The binder covers a mostly helical face of the four helix bundle protein from Fulvivirga sedimenti, where hydrophobic side chains lie between polar and charged ones, and it extends onto the adjoining loops. It is a nanobody, numbered sequentially along its chain rather than by an antibody scheme. Every structure and effect described here is computed, and none rests on a binding measurement.

Target sequence: MIEDKSLVGIKAKEFAIAAVRVYKNELLTKKEFIMSKQFLRSSTSIGANISEATGSYSRKDFSNKISIAYKEARESLYWLDLLHETGYITQTDFKALQETLVQINKMLFAILRSTHFGKAENKSTTDY

Starting nanobody: EVQLVESGGGLVQAGGSLRLSCVASGITISSNVLAWYRQPPGNERDWVATIAGTIIAYADSVKGRFTVSRDNAKNTLYLQMNSLEPEDTATYYCWDANNEIWGQGTLVTVSS

Computed backbone of the complex, before any changes:
């Protein structure tokens, strides 16, 4: 039996749960309240936007919702890295969260491509 | 080597149904982002549907008539097409977004 661990919605929820636990166990106890709020907002928004995409009624709406989730995942990686580099998150928790987030980013990018194959960005690439 | 092989196409009357299959090898279908595309005669390939785990999205023109599913044990992606219209006439392709691999396609002709 092969469970689909690459299901982006499942992974995004797992990530959000882990982010909340890291907030409670490491960030809140160290009284870090500013970067933590940004991290938690972006981390929980990933799954919310993926969930909204499942209710989409157009290709554009679907792609927009997935694109927002992708941006939130990339923002979460930024805050995660910053919180780790400033000593608020342990190496073990950082690596686990980072690994999950990379998987989420890969899946979201693949989903975006799956709706746009063969259509070049309507942008000249001859600049610079 | 990753391969995708579509089958199940054919001639069908308007209002009819067909089920297309896409058998994958070299990948695990349940872990990848897969899509159905179609290319009407003389036109570009158009997106039909995407499946990524439990996320399934459809193009407006097929919503409510087409259903994507998969059988993980057979490593097979399906497209159930109901209430077919002549505008659904196309070569249907499955596509693996993770590896950027196309199948060879299967022709569906819907006659009025």
């Amino acid at each position: 039996m092969i469970e689909d661990k690459s299901l982006v919605g499942i992974k995004a929820k797992e990530f959000a749960i882990a982010a909340v636990r890291v907030y409670k166990n490491e960030l809140l106890t160290k009284k870090e309240f500013i970067m933590s709020k940004q991290f938690l907002r972006s981390s929980t928004s990933i799954g919310a936007n993926i969930s909204e995409a499942t209710g989409s009624y157009s290709r554009k709406d679907f792609s927009n919702k997935i694109s927002i989730a992708y941006k939130e995942a990339r923002e979460s990686l930024y805050w995660l890295d910053l919180l780790h580099e400033t000593g608020y998150i342990t190496q073990t928790d950082f690596k686990a969260l980072q690994e999950t987030l990379v998987q989420i980013n890969k899946m979201l990018f693949a989903i975006l491509r799956s709706t746009h194959f063969g259509k070049a960005e309507n942008k000249s690439t001859t600049d610079y | 080597e990753v391969q995708l092989v579509e089958s199940g196409g054919g001639l069908v009357q308007a209002g009819g149904s067909l089920r297309l299959s896409c058998v994958a090898s070299g990948i695990t279908i349940s872990s990848n982002v897969l899509a159905w595309y179609r290319q009407p005669p003389g036109n570009e390939r158009d997106w039909v549907a995407t499946i990524a785990g439990t996320i399934i999205a459809y193009a407006d023109s097929v919503k409510g008539r087409f259903t994507v599913s998969r059988d993980n044990a057979k490593n097979t992606l399906y497209l159930q097409m109901n209430s077919l219209e002549p505008e659904d006439t196309a070569t249907y392709y499955c596509w693996d977004a993770n590896n950027e691999i196309w199948g060879q396609g299967t022709l569906v002709t819907v006659s009025s």

In the starting model, much of the interface surrounds target S114. Binder T50 hydrogen-bonds to it, W95 and A97 of CDR3 lie against it, and framework Y37 bonds to the backbone there and just beyond. Binder V33 and A52 cover target I111, while CDR2 residues I55 and A57 meet target F62.

The first variant, A97R, is predicted to impair binding severely. The CDR3 alanine fits against target A110 and S114, and its backbone bonds to target R113. With arginine, the nanobody has no reliable placement. A long cationic side chain probably lacks room so close to the helix, and R113 may repel it.

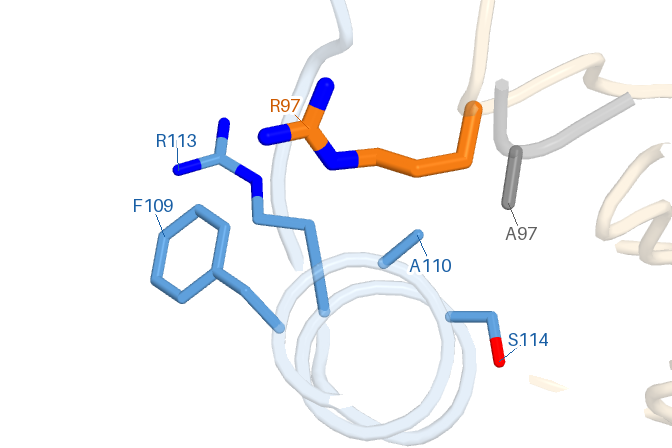
A97R beside target A110, R113 and S114, with the old side chain gray, the new one orange and target residues blue. Dashes in these pictures mark polar contacts in a single prediction; the description keeps to bonds found in a majority of the models.

V33M/G53M/W95K is also far inferior to the start by the score. Originally binder V33 covers target A110 and I111, G53 grazes target D4, and W95 spreads over target R113, S114 and F117. The variant's position is uncertain. Trading a broad aromatic ring for a charge is a plausible cause, but the methionines could contribute too.

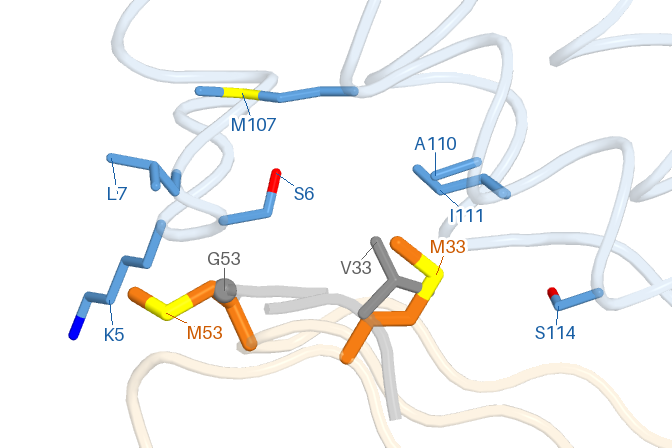
V33M and G53M, with target K5, S6, L7, A110 and I111.

S30L, in CDR1, leaves predicted binding about where it was. The serine only brushes target D4, and leucine finds no lasting partner, while binder I55 loses touch with target I50. The starting design remains the running best.

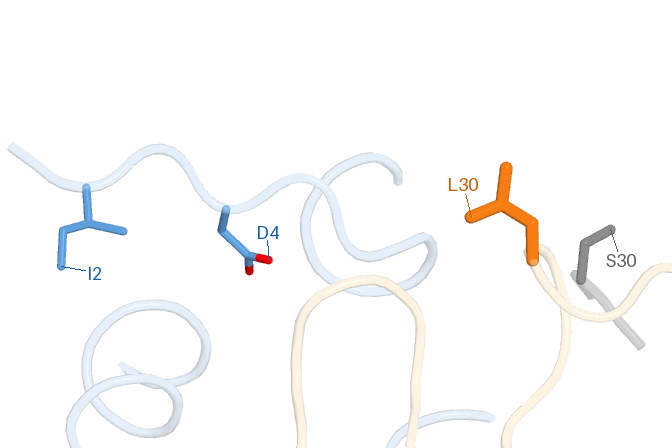
S30L near target I2 and D4.

With N32D the score is again essentially unchanged. Neither side chain at this CDR1 position engages the target consistently, which may be why the added charge matters little.

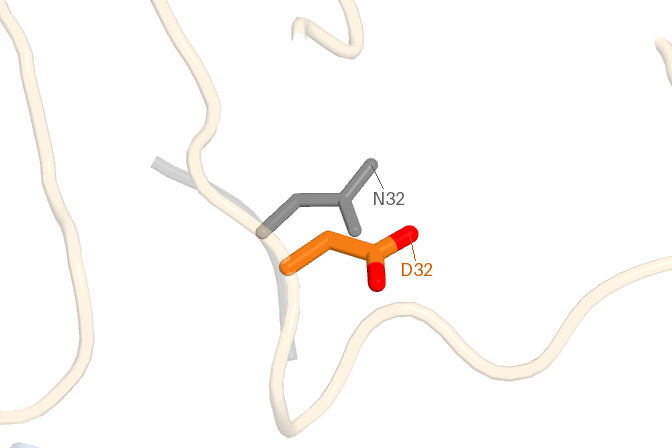
N32D, with no target residue close enough to draw.

I55L is predicted to improve binding and becomes the running best. Isoleucine touches target I50, T54 and F62, whereas leucine keeps the latter two and meets A53 in place of I50. The side chains are equal in size, so moving the branch outward presumably gives CDR2 a better fit to this largely nonpolar patch.

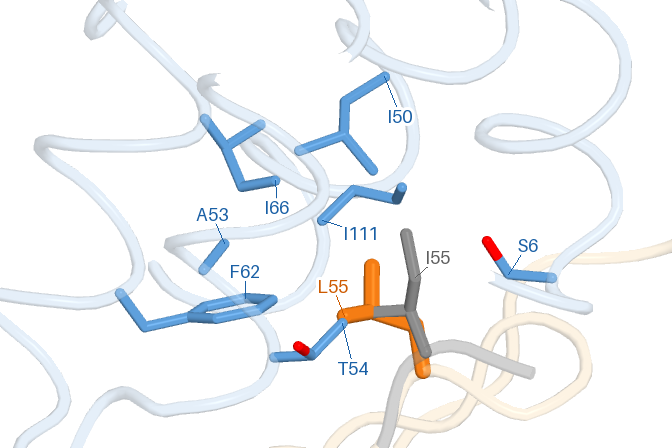
I55L among target I50, A53, T54 and F62.

Against that design, T54L/L55V is predicted to weaken binding. Binder T54 rests on target K5 and hydrogen-bonds to the backbone of target S6. The variant cannot be placed with confidence, but leucine has no hydroxyl to offer that loop, and valine may be too short for the patch that binder L55 fills.

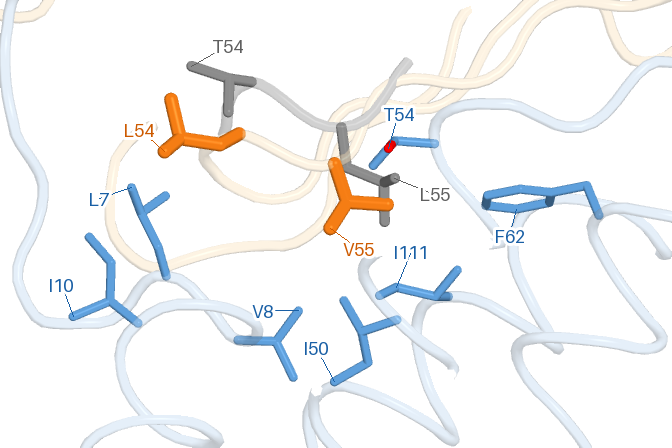
T54L and L55V, with target L7, V8, I50, T54 and F62.

N98Y scores about level with the running best and is not kept. The CDR3 asparagine hardly reaches target A110, while tyrosine lies against both K106 and A110. More contact does not by itself make a better prediction.

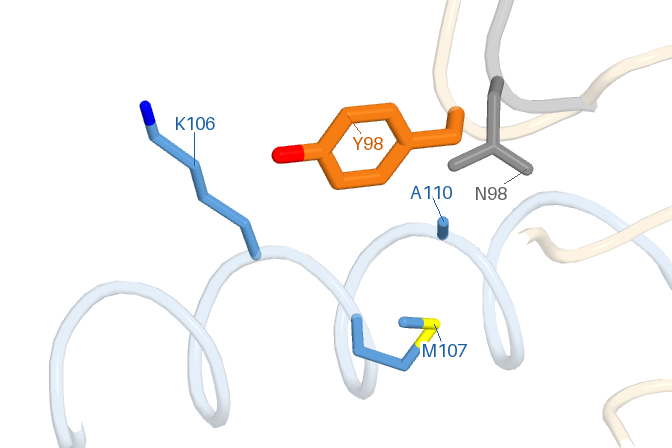
N98Y beside target K106, M107 and A110.

T50N is predicted to weaken binding sharply. This CDR2 threonine both presses against target S114 and hydrogen-bonds to it, and its replacement leaves no dependable model of the complex. Asparagine can form hydrogen bonds too, so the site seems to need threonine's particular shape and hydroxyl position.

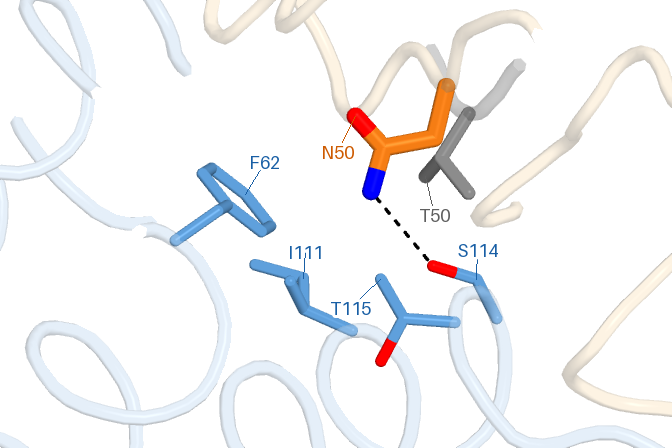
T50N with target F62, I111, S114 and T115.

A35V/L55F/Y58H is far inferior by the score. Binder A35 and Y58 only skim target S114 and R59, respectively, while L55 is seated against target A53, T54 and F62. No convincing arrangement emerges for the variant. Extra bulk at binder position 35 or 55 could crowd the interface, though the substitutions cannot be separated here.

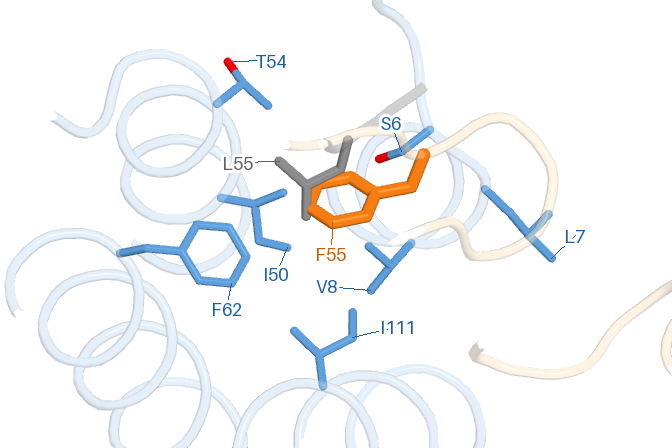
L55F among target S6, I50, T54, F62 and I111.

For T54V/L55G, the prediction is greatly impaired binding, with no trustworthy placement. Valine keeps threonine's shape but lacks a hydroxyl for the backbone of target S6, and glycine removes the whole side chain that meets target F62. Either loss could matter, as could a more flexible CDR2.

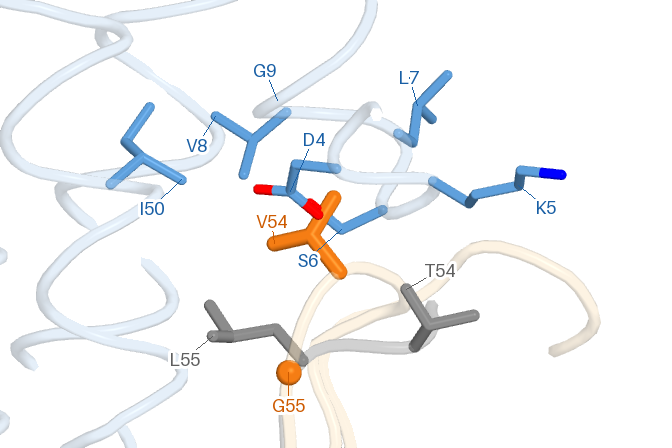
T54V and L55G laid onto the earlier design's pose, near target K5, S6, L7 and I50.

V33L/T50Y is likewise predicted to weaken binding greatly. Both substitutions enlarge residues that already touch the target helix, V33 at target A110 and I111 and T50 at target S114. The new contacts cannot be established, but crowding is a reasonable inference.

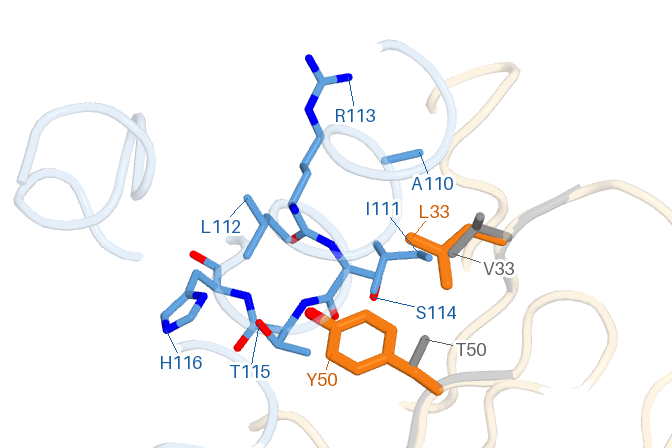
V33L and T50Y laid onto the earlier design's pose, beside target A110, I111, S114 and T115.

T54D/N98L is predicted to strengthen binding substantially, and both substitutions join I55L in the running best. Aspartate keeps threonine's contacts with target K5 and the S6 backbone, and adds a main-chain hydrogen bond with target D4. Binder L98 settles on target K106 and A110, and L55 now reaches target I50. A carboxylate should suit a loop offering backbone amides and a lysine. Tyrosine reached the same partners as L98 without benefit, which hints at a role for the aspartate, but neither substitution is tested alone.

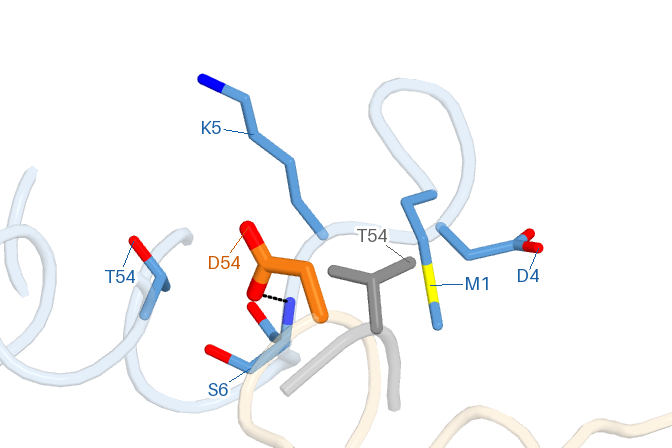
T54D beside target D4, K5 and S6.

Adding S31R makes no appreciable difference to the score. Arginine lies against target L7, which the CDR1 serine scarcely reaches. Meanwhile binder A97 gains contact with target A110 but loses its backbone bond to R113, so small effects may cancel.

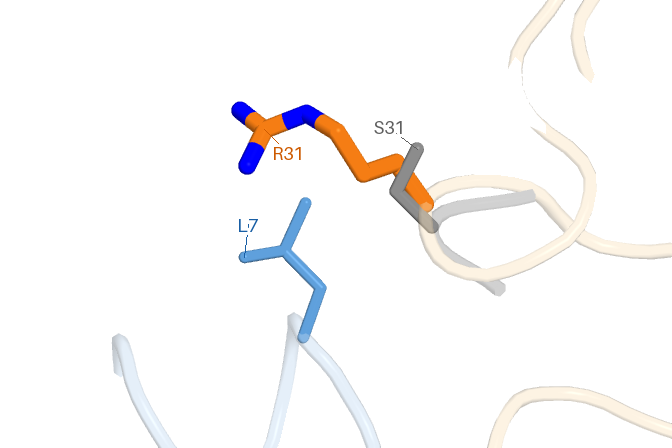
S31R next to target L7.

S31N is similarly neutral for predicted binding. Asparagine also makes fuller contact with target L7, suggesting that this contact alone is worth little. The running best keeps its serine.

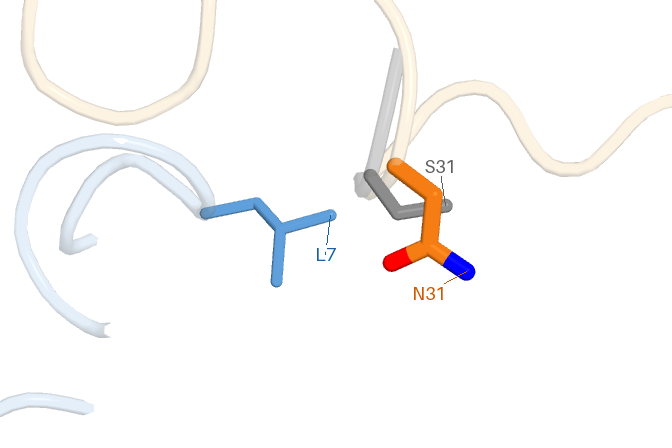
S31N next to target L7.

A57E is predicted to impair binding. The alanine touches only target F62, while glutamate keeps that contact, adds target S58 and R59, and hydrogen-bonds to target S56. However, framework K63 no longer rests against target Y57. That loss, or the cost of partly burying a carboxylate, may outweigh the new contacts.

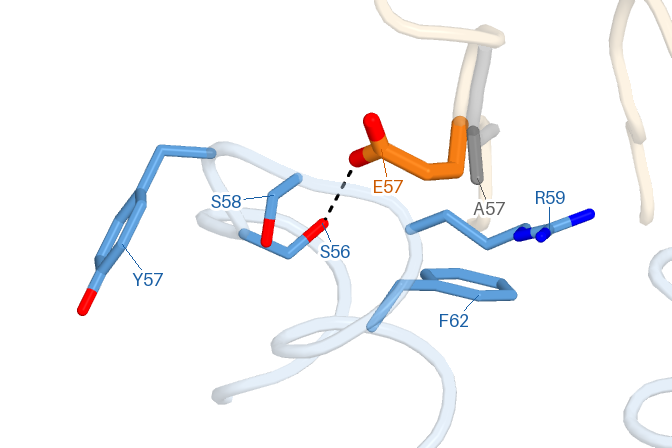
A57E with target S56, Y57, S58, R59 and F62.

By the score, D54R/L55I/L98E is far inferior to the running best, and its bound position is unresolved. Arginine puts a positive charge where aspartate lay beside target K5. Isoleucine reverses the earlier favorable substitution, at a site where leucine now touches target S6, I50, A53, T54, F62 and I66. Glutamate replaces a nonpolar contact with target K106 and A110. Any of these could contribute.

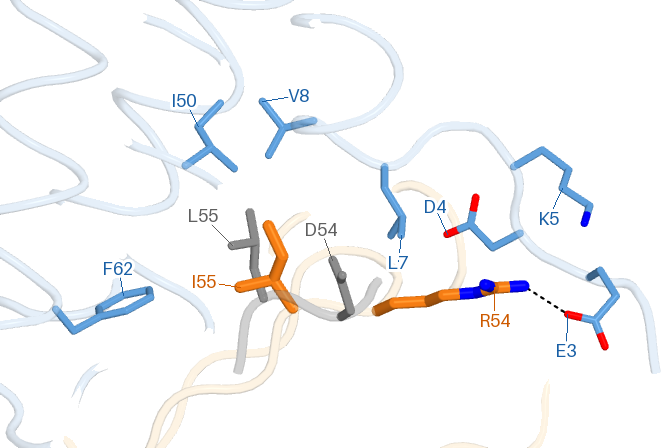
D54R and L55I, with target D4, K5, I50 and F62.

S31R/Y58H/E100D is superior by the score and is carried forward. Binder R31 again lies on target L7, H58 gives up tyrosine's marginal contact with target R59, and the shorter D100 loses glutamate's packing and salt bridge with target R113. Framework W47 also loses a hydrogen bond to the target S114 backbone. These contacts do not explain the gain, particularly as S31R alone was neutral.

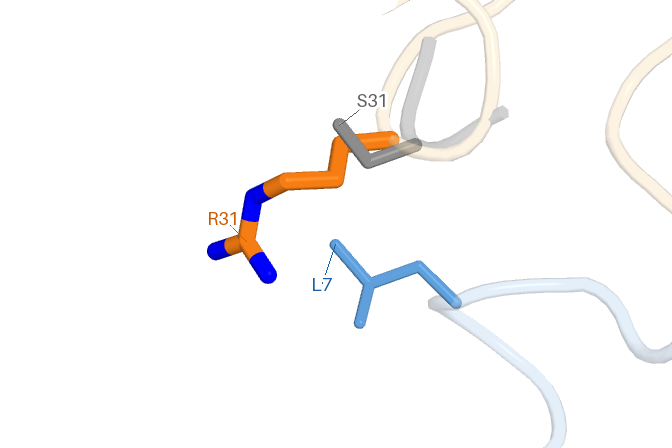
S31R beside target L7.

That variant is the overall best. It carries S31R/T54D/I55L/Y58H/N98L/E100D relative to the start, is far superior to it by the score, and has a confidently modelled interface.

Final nanobody: EVQLVESGGGLVQAGGSLRLSCVASGITISRNVLAWYRQPPGNERDWVATIAGDLIAHADSVKGRFTVSRDNAKNTLYLQMNSLEPEDTATYYCWDALNDIWGQGTLVTVSS

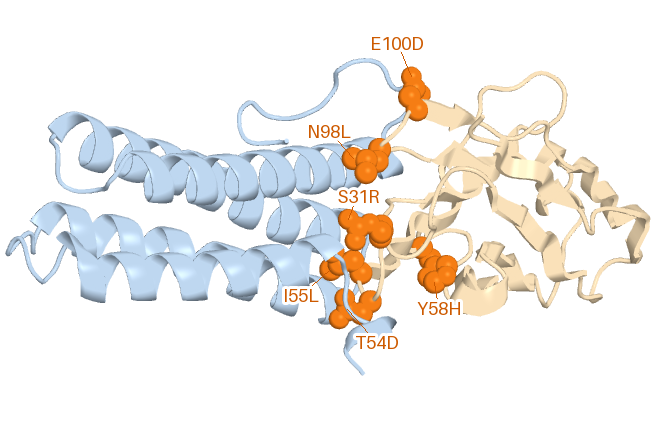
The final complex, with the target pale blue, the binder pale orange and side chains that differ from the start as orange spheres.

The predictions favor a binder that meets the target helix from A110 to S114 with compact side chains: V33, A52, A97 and the hydrogen-bonding T50. Around them, binder aromatics Y37, W95 and W102 cover target F117, and W47 meets target R59 and T115. In CDR2, leucine is favored at position 55 for the patch around target I50 and F62, and alanine is preferred to glutamate at 57. Binder D54, which forms a salt bridge with target K5 in the final model, is favored together with a nonpolar L98 over target K106 and A110.

Binder positions 30 to 32 appear tolerant, and the salt bridge to target R113 seems dispensable. The predictions argue against arginine at binder position 97 and against replacing T50. Less directly, since the evidence comes from combined substitutions, they also disfavor enlarging V33, removing the ring at 95, changing the size of L55, or putting a hydrophobic or positive side chain at 54.